Q: The target is ribosomal silencing factor RsfS from Calorimonas adulescens: MVDNPLEIAQCIADVMEDKKAEDIVILEIKDLTVIADYFVICTGKNATHVSSICDSIQEKMEENGIKVGHIEGLRSNNWILMDYGSVVAHIFSPADRGFYNLDRIWADAKRLSYK

The starting minibinder is: GPLTARERRRAAIKAEFRRLSRKWKKVDVPEADEAAREIERALEANSTIGAFLALGELIEVTDRNQ

Predicted structure:
């Protein structure tokens, strides 16, 4: 479980879907860099929803025996980063998803299908 | 004592930035220089979010100009 980054990424994405996050994407970046294997990215409707998605991911991952390494947010929960080592979750508000366009910036990343 | 997860992440970003140095310096475009400076600023600010943004920009600009 700890040694399977794809399963971790998929579990995070499943929580995002259960919490009705939008624009859920898994980016495989392991061929571009050695700092992580996957980014899992979604959009919440507002800051409260972004925070709720973050809390739900943390809860589910702890049920699986996996603690987040650290959590970092831009002011007011506009972009929350959850660092799970080989997998990093990114939860954006709508404005920040479009403005920073993280999935365009990592455009050479392989996009894995998610439901 | 052992490194915290935040310290390990910071160290990994610094190592990756050093690993990429030949590539982004070789393409010699202003966008690569700016992304490199943003990585340095994000590391000084202890901002993982800022570092991932700038690193992605650096990799993309470098690949686009090869």

A: All structures and binding outcomes here come from computation, not measurement.

Q: How does the variant with Glu16Ile, Asn46Phe and Ser47Lys compare with the starting binder in affinity?

A: It is predicted to fall far short. Binder Glu16, in helix 1, normally hydrogen-bonds to target Thr33. In the binder's loop, Ser47 hydrogen-bonds to target Glu72, which Asn46 only grazes. Losing those bonds may matter, but the variant cannot be placed reliably on the target, so its contacts are unknown. The starting design remains the incumbent.

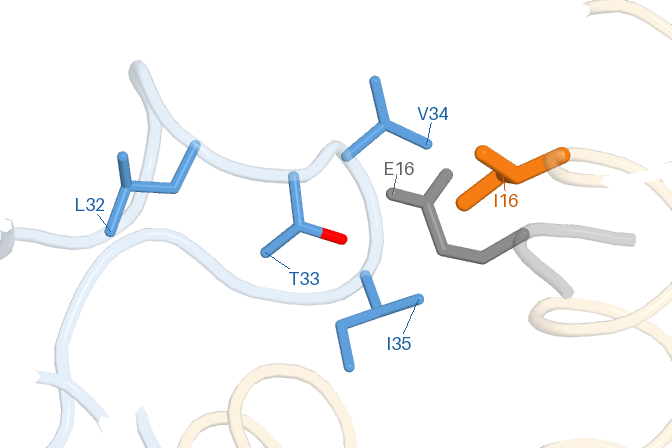
Glu16Ile is overlaid on the earlier pose, with the old side chain gray, the new one orange, and target Leu32, Thr33, Val34 and Ile35 blue. Throughout, dashed lines are the polar contacts of just the one model drawn; the description keeps to bonds found in a majority of the models.

Q: Does a variant with Arg9Lys, Glu16Lys and Gly56Ala hold on more tightly?

A: Seemingly not; its predicted grip loosens greatly, and no dependable pose emerges. In the incumbent, Arg9 forms a salt bridge with target Asp83 and hydrogen-bonds to the backbone of target Ile35 and Gly85. Lysine keeps that charge but lacks arginine's branched hydrogen-bonding head. Glu16Lys reverses a charge beside target Thr33, and Gly56Ala adds bulk near target Ile105 and Trp106. Any could contribute.

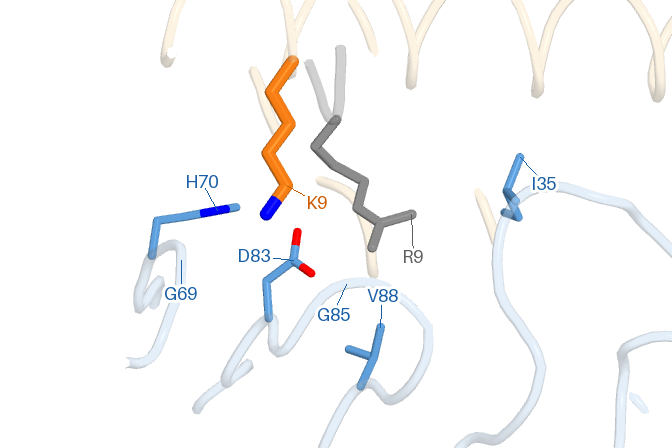
Arg9Lys is overlaid on the earlier pose near target Ile35, Asp83 and Gly85.

Q: Are Arg19Val and Leu53Phe likely to strengthen binding?

A: No, they are predicted to be neutral and are not kept. Binder position 19 gives up a glancing contact with target Val34. In helix 3, Phe53 retains leucine's packing against target Tyr100 and also reaches Trp79 and Ile105, without net benefit.

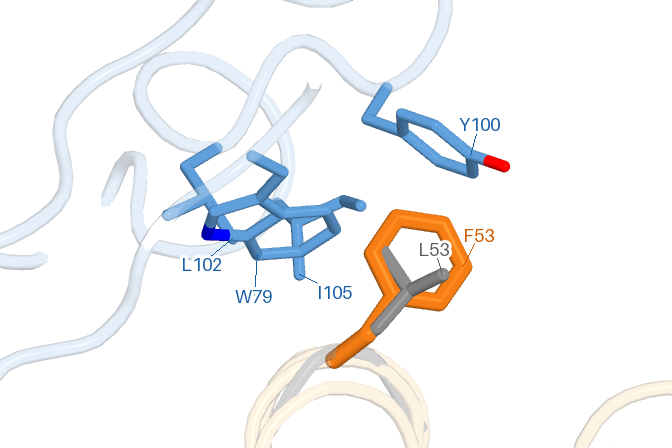
Leu53Phe is shown with target Trp79, Tyr100, Leu102 and Ile105.

Q: Is affinity lower or higher after Glu60Gln?

A: Much higher in the prediction, making this the new incumbent. Binder Glu60 only brushes target Ile105, whereas Gln60 packs against it and hydrogen-bonds to the backbone of target Arg104 and Ile105. The side chains are similar in size, so the gain plausibly comes from replacing a negative charge with a neutral group that can donate hydrogen bonds.

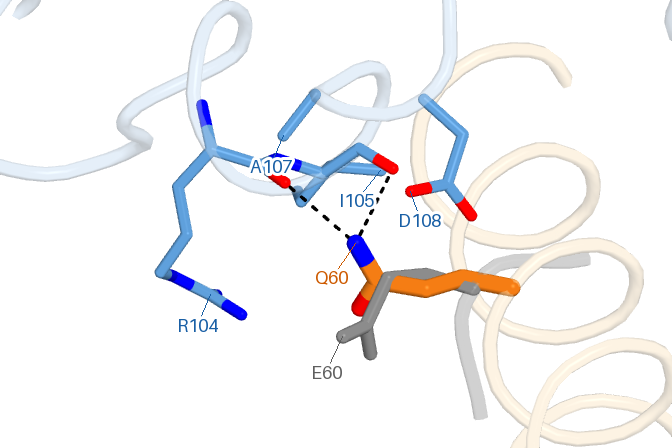
Glu60Gln is shown with target Arg104, Ile105, Ala107 and Asp108.

Q: How would you characterise the impact of Arg6Tyr, Leu53Met and Gln60Glu on the bound state?

A: The modelled complex is strongly destabilised. Binder Tyr6 still rests on target His70 but loses arginine's salt bridge to Glu72. Met53 keeps target Trp79 while losing Tyr100 and Ile105. Glu60 trades the backbone hydrogen bonds for a salt bridge with target Arg104. That reversal of the previous trial probably explains at least part of the loss.

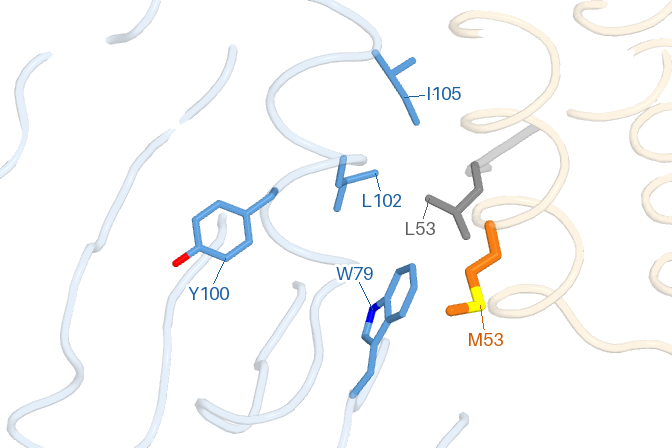
Leu53Met appears beside target Trp79, Tyr100, Leu102 and Ile105.

Q: How does the variant with Gly50Met and Asp63Arg compare with the incumbent?

A: It outperforms it in predicted affinity, and both changes carry forward. Binder Asp63 only skims target Leu32, while Arg63 packs against it and forms a salt bridge with target Asp108. Met50 finds no steady partner, though binder Thr48 gains packing and a hydrogen bond with target His70. This trial cannot apportion the credit.

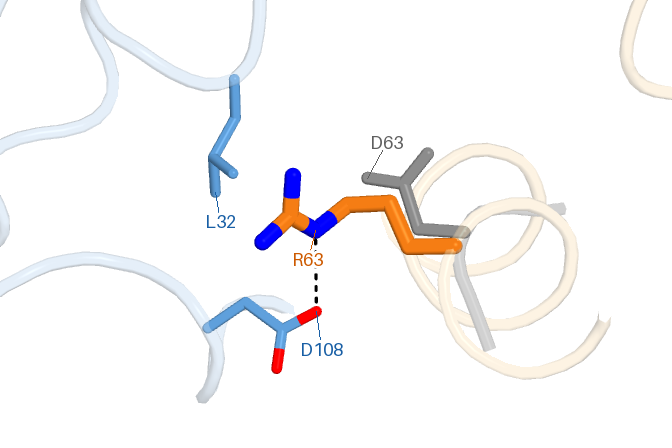
Asp63Arg is shown with target Leu32 and Asp108.

Q: Does the binder hold on more tightly with Phe52Gln and Gln60Tyr?

A: Seemingly not; its predicted grip stays similar, and the incumbent stands. Binder Phe52 sits against the target's hydrophobic Ile35, Phe39, Leu81 and Val88, of which Gln52 keeps Ile35 and Phe39. Tyr60 packs against target Ile105 without glutamine's backbone bonds. The contacts do not explain why these losses cost so little.

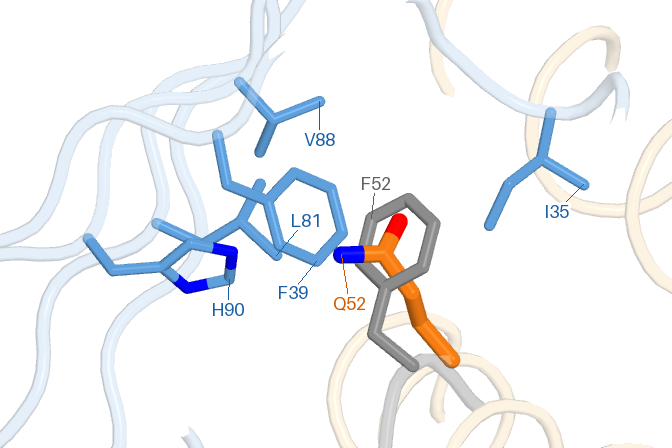
Phe52Gln is shown with target Ile35, Phe39, Leu81, Val88 and His90.

Q: Are Ser21Glu, Ile49Ala and Glu57Leu likely to strengthen binding?

A: Yes, the prediction improves, and all three join the incumbent. Binder Ala49 keeps the backbone bond to target Glu72 and contact with Trp79, but sheds packing against Glu72 and Leu81. Leu57 touches target Ile105 less than glutamate does, and position 21 has no steady contact either way. Meanwhile, binder Met50 gains target Tyr100, and Leu53 shifts from target Trp79 to Leu102 and Ile105. Helix 3 may settle better, though no single change is isolated.

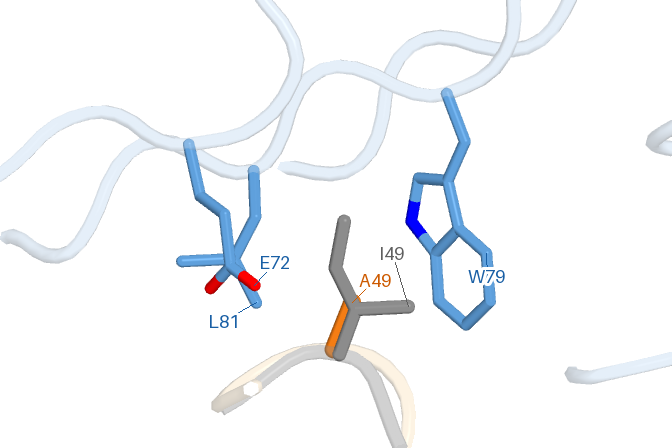
Ile49Ala is shown with target Glu72, Trp79 and Leu81.

Q: Is affinity lower or higher after Leu53Lys?

A: Neither; it is computed to be essentially the same, so leucine stays. Binder Lys53 still lies against target Tyr100, Leu102 and Ile105, its hydrocarbon stem presumably standing in for leucine.

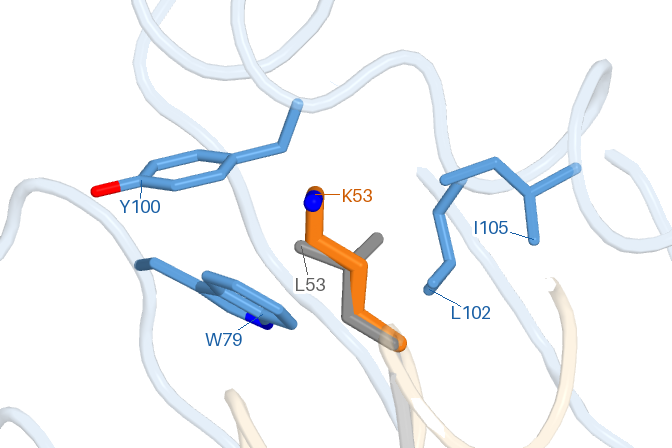
Leu53Lys appears with target Trp79, Tyr100, Leu102 and Ile105.

Q: What does Arg63Asp do to the bound state?

A: Its predicted stability is essentially unaltered, and arginine stays. Binder Asp63 loses the salt bridge to target Asp108 and most contact with Leu32. That bridge therefore looks dispensable here, which cautions against crediting it for the earlier gain.

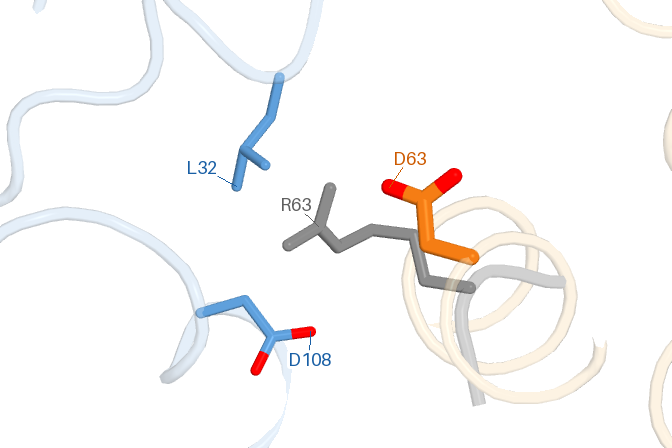
Arg63Asp appears beside target Leu32 and Asp108.

Q: How does the variant with Arg9Asn, Arg19Ile and Ser47Asp compare with the incumbent?

A: Its predicted affinity falls far short, with no trustworthy placement on the target. Binder Asn9 is neutral and probably too short to replace arginine's links to target Asp83, Ile35 and Gly85. Asp47 would put a negative charge beside target Glu72, serine's hydrogen-bond partner. Arg19 has only a faint contact with target Val34 to lose.

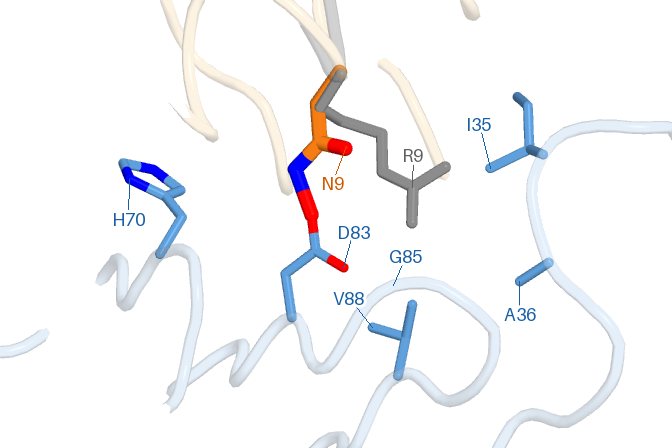
Arg9Asn is shown with target Ile35, Asp83 and Gly85.

Q: Do Ala12Pro, Ile59Val and Arg63Glu give a tighter hold?

A: Seemingly not; the modelled grip loosens sharply. Binder Pro12 grazes target Ile35 as alanine does, but proline tends to disrupt helices. Val59 keeps target Trp106 and adds Leu32, while Glu63 lies against target Asp108, replacing a salt bridge with like charges. Binder Ser47 also loses its bond to target Glu72. Strain in helix 1 is one possible cause.

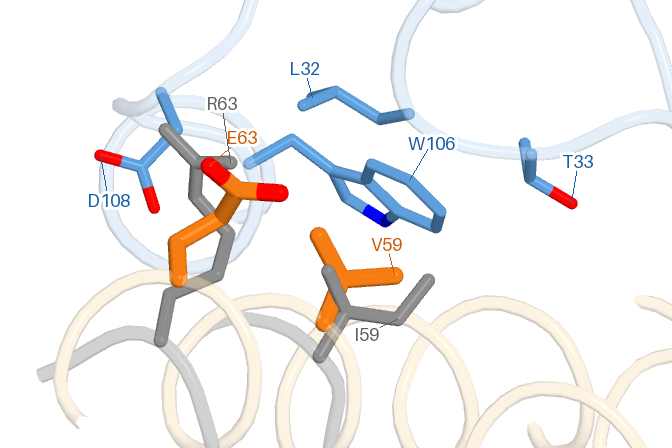
Ile59Val and Arg63Glu are shown with target Leu32, Thr33, Trp106 and Asp108.

Q: Are Arg9Val and Leu55Trp likely to strengthen binding?

A: No, they are expected to weaken it greatly. Binder Val9 loses arginine's salt bridge and backbone bonds. Trp55 keeps leucine's packing with target Ile35 and Trp106 and hydrogen-bonds to Thr33, but binder Glu16 loses its own bond there. Binder Arg8 takes over target Asp83, apparently without compensating, and Arg6 loses its bridge to target Glu72.

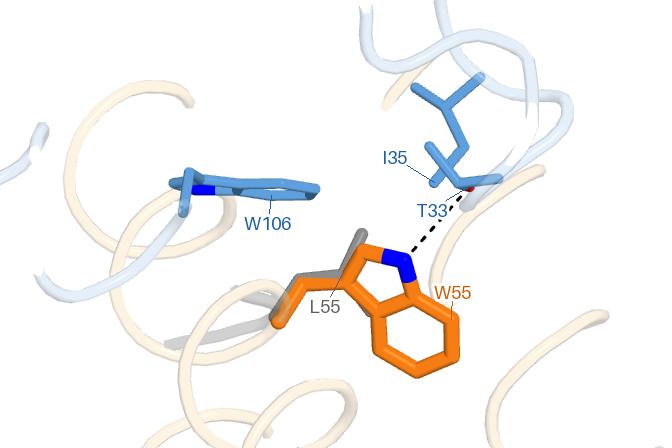
Leu55Trp is shown with target Thr33, Ile35 and Trp106.

Q: Is affinity lower or higher after Arg9Leu alone?

A: Far lower, by prediction. Binder Leu9 rests against target Asp83 but can neither pair with its charge nor hydrogen-bond to the backbone of Ile35 and Gly85. Binder Arg6 also loses its bridge to target Glu72, and Leu55 its packing with target Ile35. This isolated change suggests that Arg9 anchors the surrounding interface.

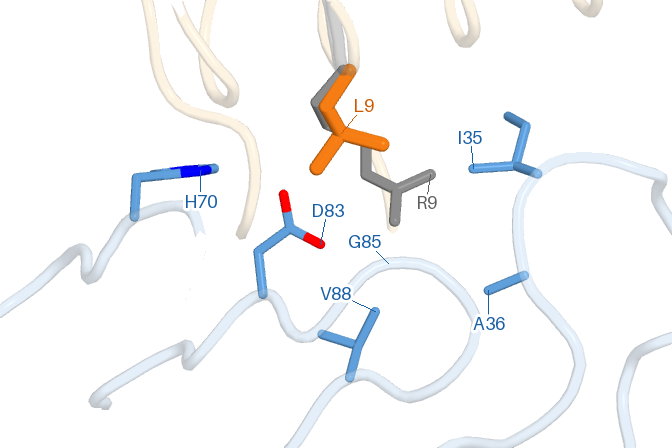
Arg9Leu appears with target Ile35, Asp83 and Gly85.

Q: How does Leu57Tyr affect the bound state?

A: Its computed stability is about the same, so leucine remains. Either binder side chain only brushes target Ile105, suggesting a peripheral position where a ring adds little.

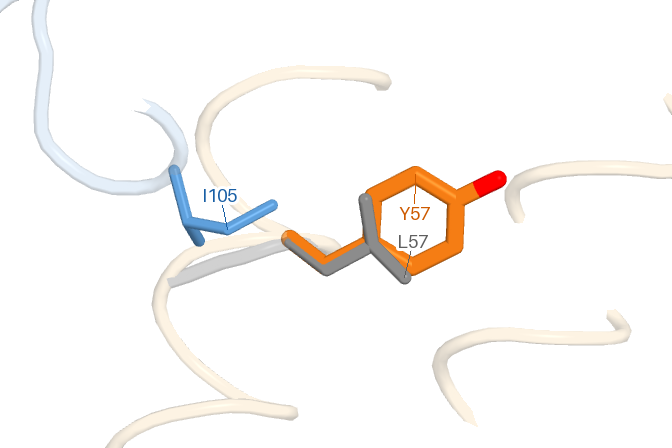
Leu57Tyr is shown beside target Ile105.

Q: How does Phe52Ile compare with the incumbent in affinity?

A: It is predicted to match it closely and is not adopted. Binder Ile52 keeps target Phe39 and the backbone bond to Trp106, while exchanging packing with Ile35, Leu81 and Val88 for His90 and Trp106. This patch seems to accept different shapes.

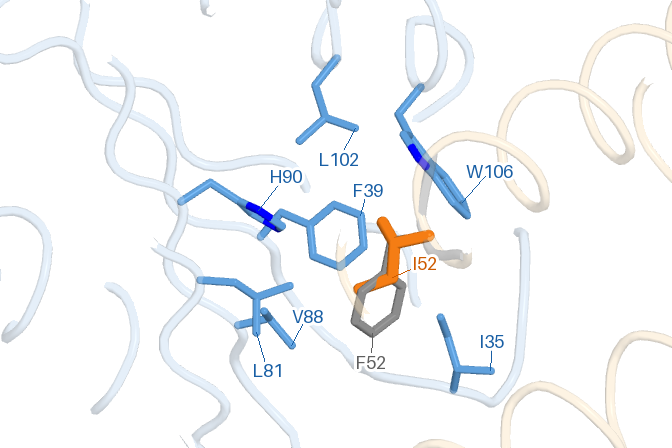
Phe52Ile is shown with target Ile35, Phe39, Leu81, Val88, His90 and Trp106.

Q: Does the variant with Ser47Leu, Ala49Ile and Gln60Asp hold on more tightly?

A: Seemingly not; its predicted grip is much looser. Binder Leu47 loses serine's hydrogen bond to target Glu72, and the short, acidic Asp60 loses the bonds to the backbone of target Arg104 and Ile105. Ile49 packs more widely, against target Glu72, Leu74, Trp79 and Leu81, without rescuing the combination.

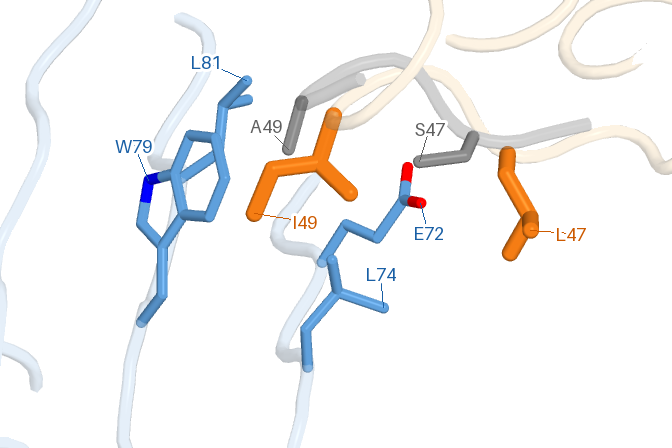
Ala49Ile and Ser47Leu are shown with target Glu72, Leu74, Trp79 and Leu81.

Q: Are Ala12Tyr and Ile59Val likely to strengthen binding?

A: No, a large weakening is predicted. Binder Tyr12 presses against target Ile35, which alanine hardly reaches, while Val59 loses target Trp106. Binder Gln60 also loses its bond to target Arg104, and Leu53 its contact with target Ile105. The bulky ring may displace the binder, the shorter valine may loosen it, or both.

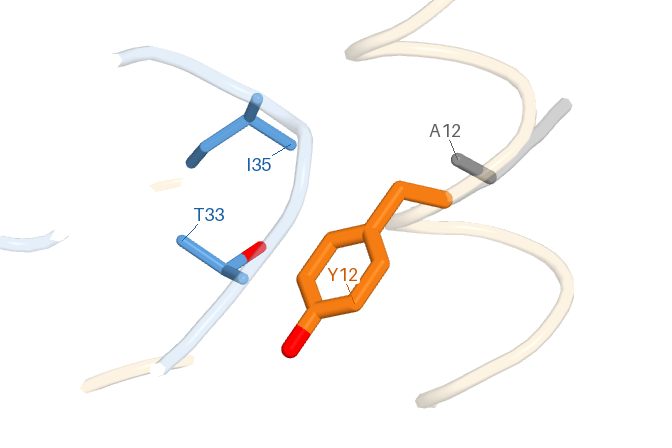
Ala12Tyr is shown near target Thr33 and Ile35, with the old binder overlaid on the new pose.

Q: Is affinity lower or higher after Ile13Leu and Ile59Ser?

A: Lower, in the prediction. Binder position 13 only skims target Ile35 either way, whereas small, polar Ser59 gives up isoleucine's packing against target Trp106. That loss is the likelier cause, although binder Ser47 also loses its bond to target Glu72.

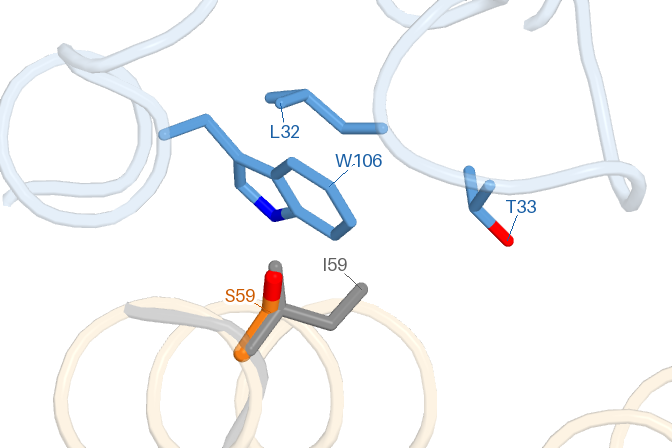
Ile59Ser is shown with target Leu32, Thr33 and Trp106.

Q: Which design is best overall?

A: The incumbent carrying Ser21Glu, Ile49Ala, Gly50Met, Glu57Leu, Glu60Gln and Asp63Arg. It is predicted to bind far better than the start, with a confidently modelled interface. Its sequence is: GPLTARERRRAAIKAEFRRLERKWKKVDVPEADEAAREIERALEANSTAMAFLALGLLIQVTRRNQ

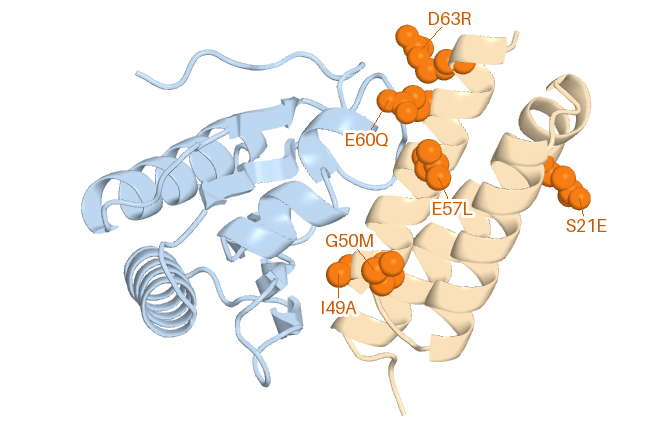
The final complex shows the target in pale blue and the binder in pale orange, with side chains that differ from the start as orange spheres.

Q: What does this target want from a binder?

A: On helix 1, the predictions favor arginine at position 9, joining target Asp83 to the backbone of Ile35 and Gly85; every variant replacing it fares far worse. They also favor binder Arg6 and Ser47 facing target Glu72, and Glu16 facing target Thr33, though these are only changed in combinations. Binder Thr48 and the backbone of Ala49 hydrogen-bond to that same Glu72.

On helix 3, the clearest predicted gain is neutral Gln60 against the backbone of target Arg104 and Ile105. Binder Phe52, Leu53, Leu55 and Ile59 cover the target's hydrophobic surface around Ile35, Phe39, Tyr100 and Trp106. Position 59 seems to prefer isoleucine, alanine suffices at 49, and 52, 53, 57 and 63 tolerate substitution.

The predictions argue against an acid at binder position 60 and, less certainly, against proline or a bulky ring at 12 and a smaller side chain at 59. They favor preserving the polar anchors over adding packing at their expense.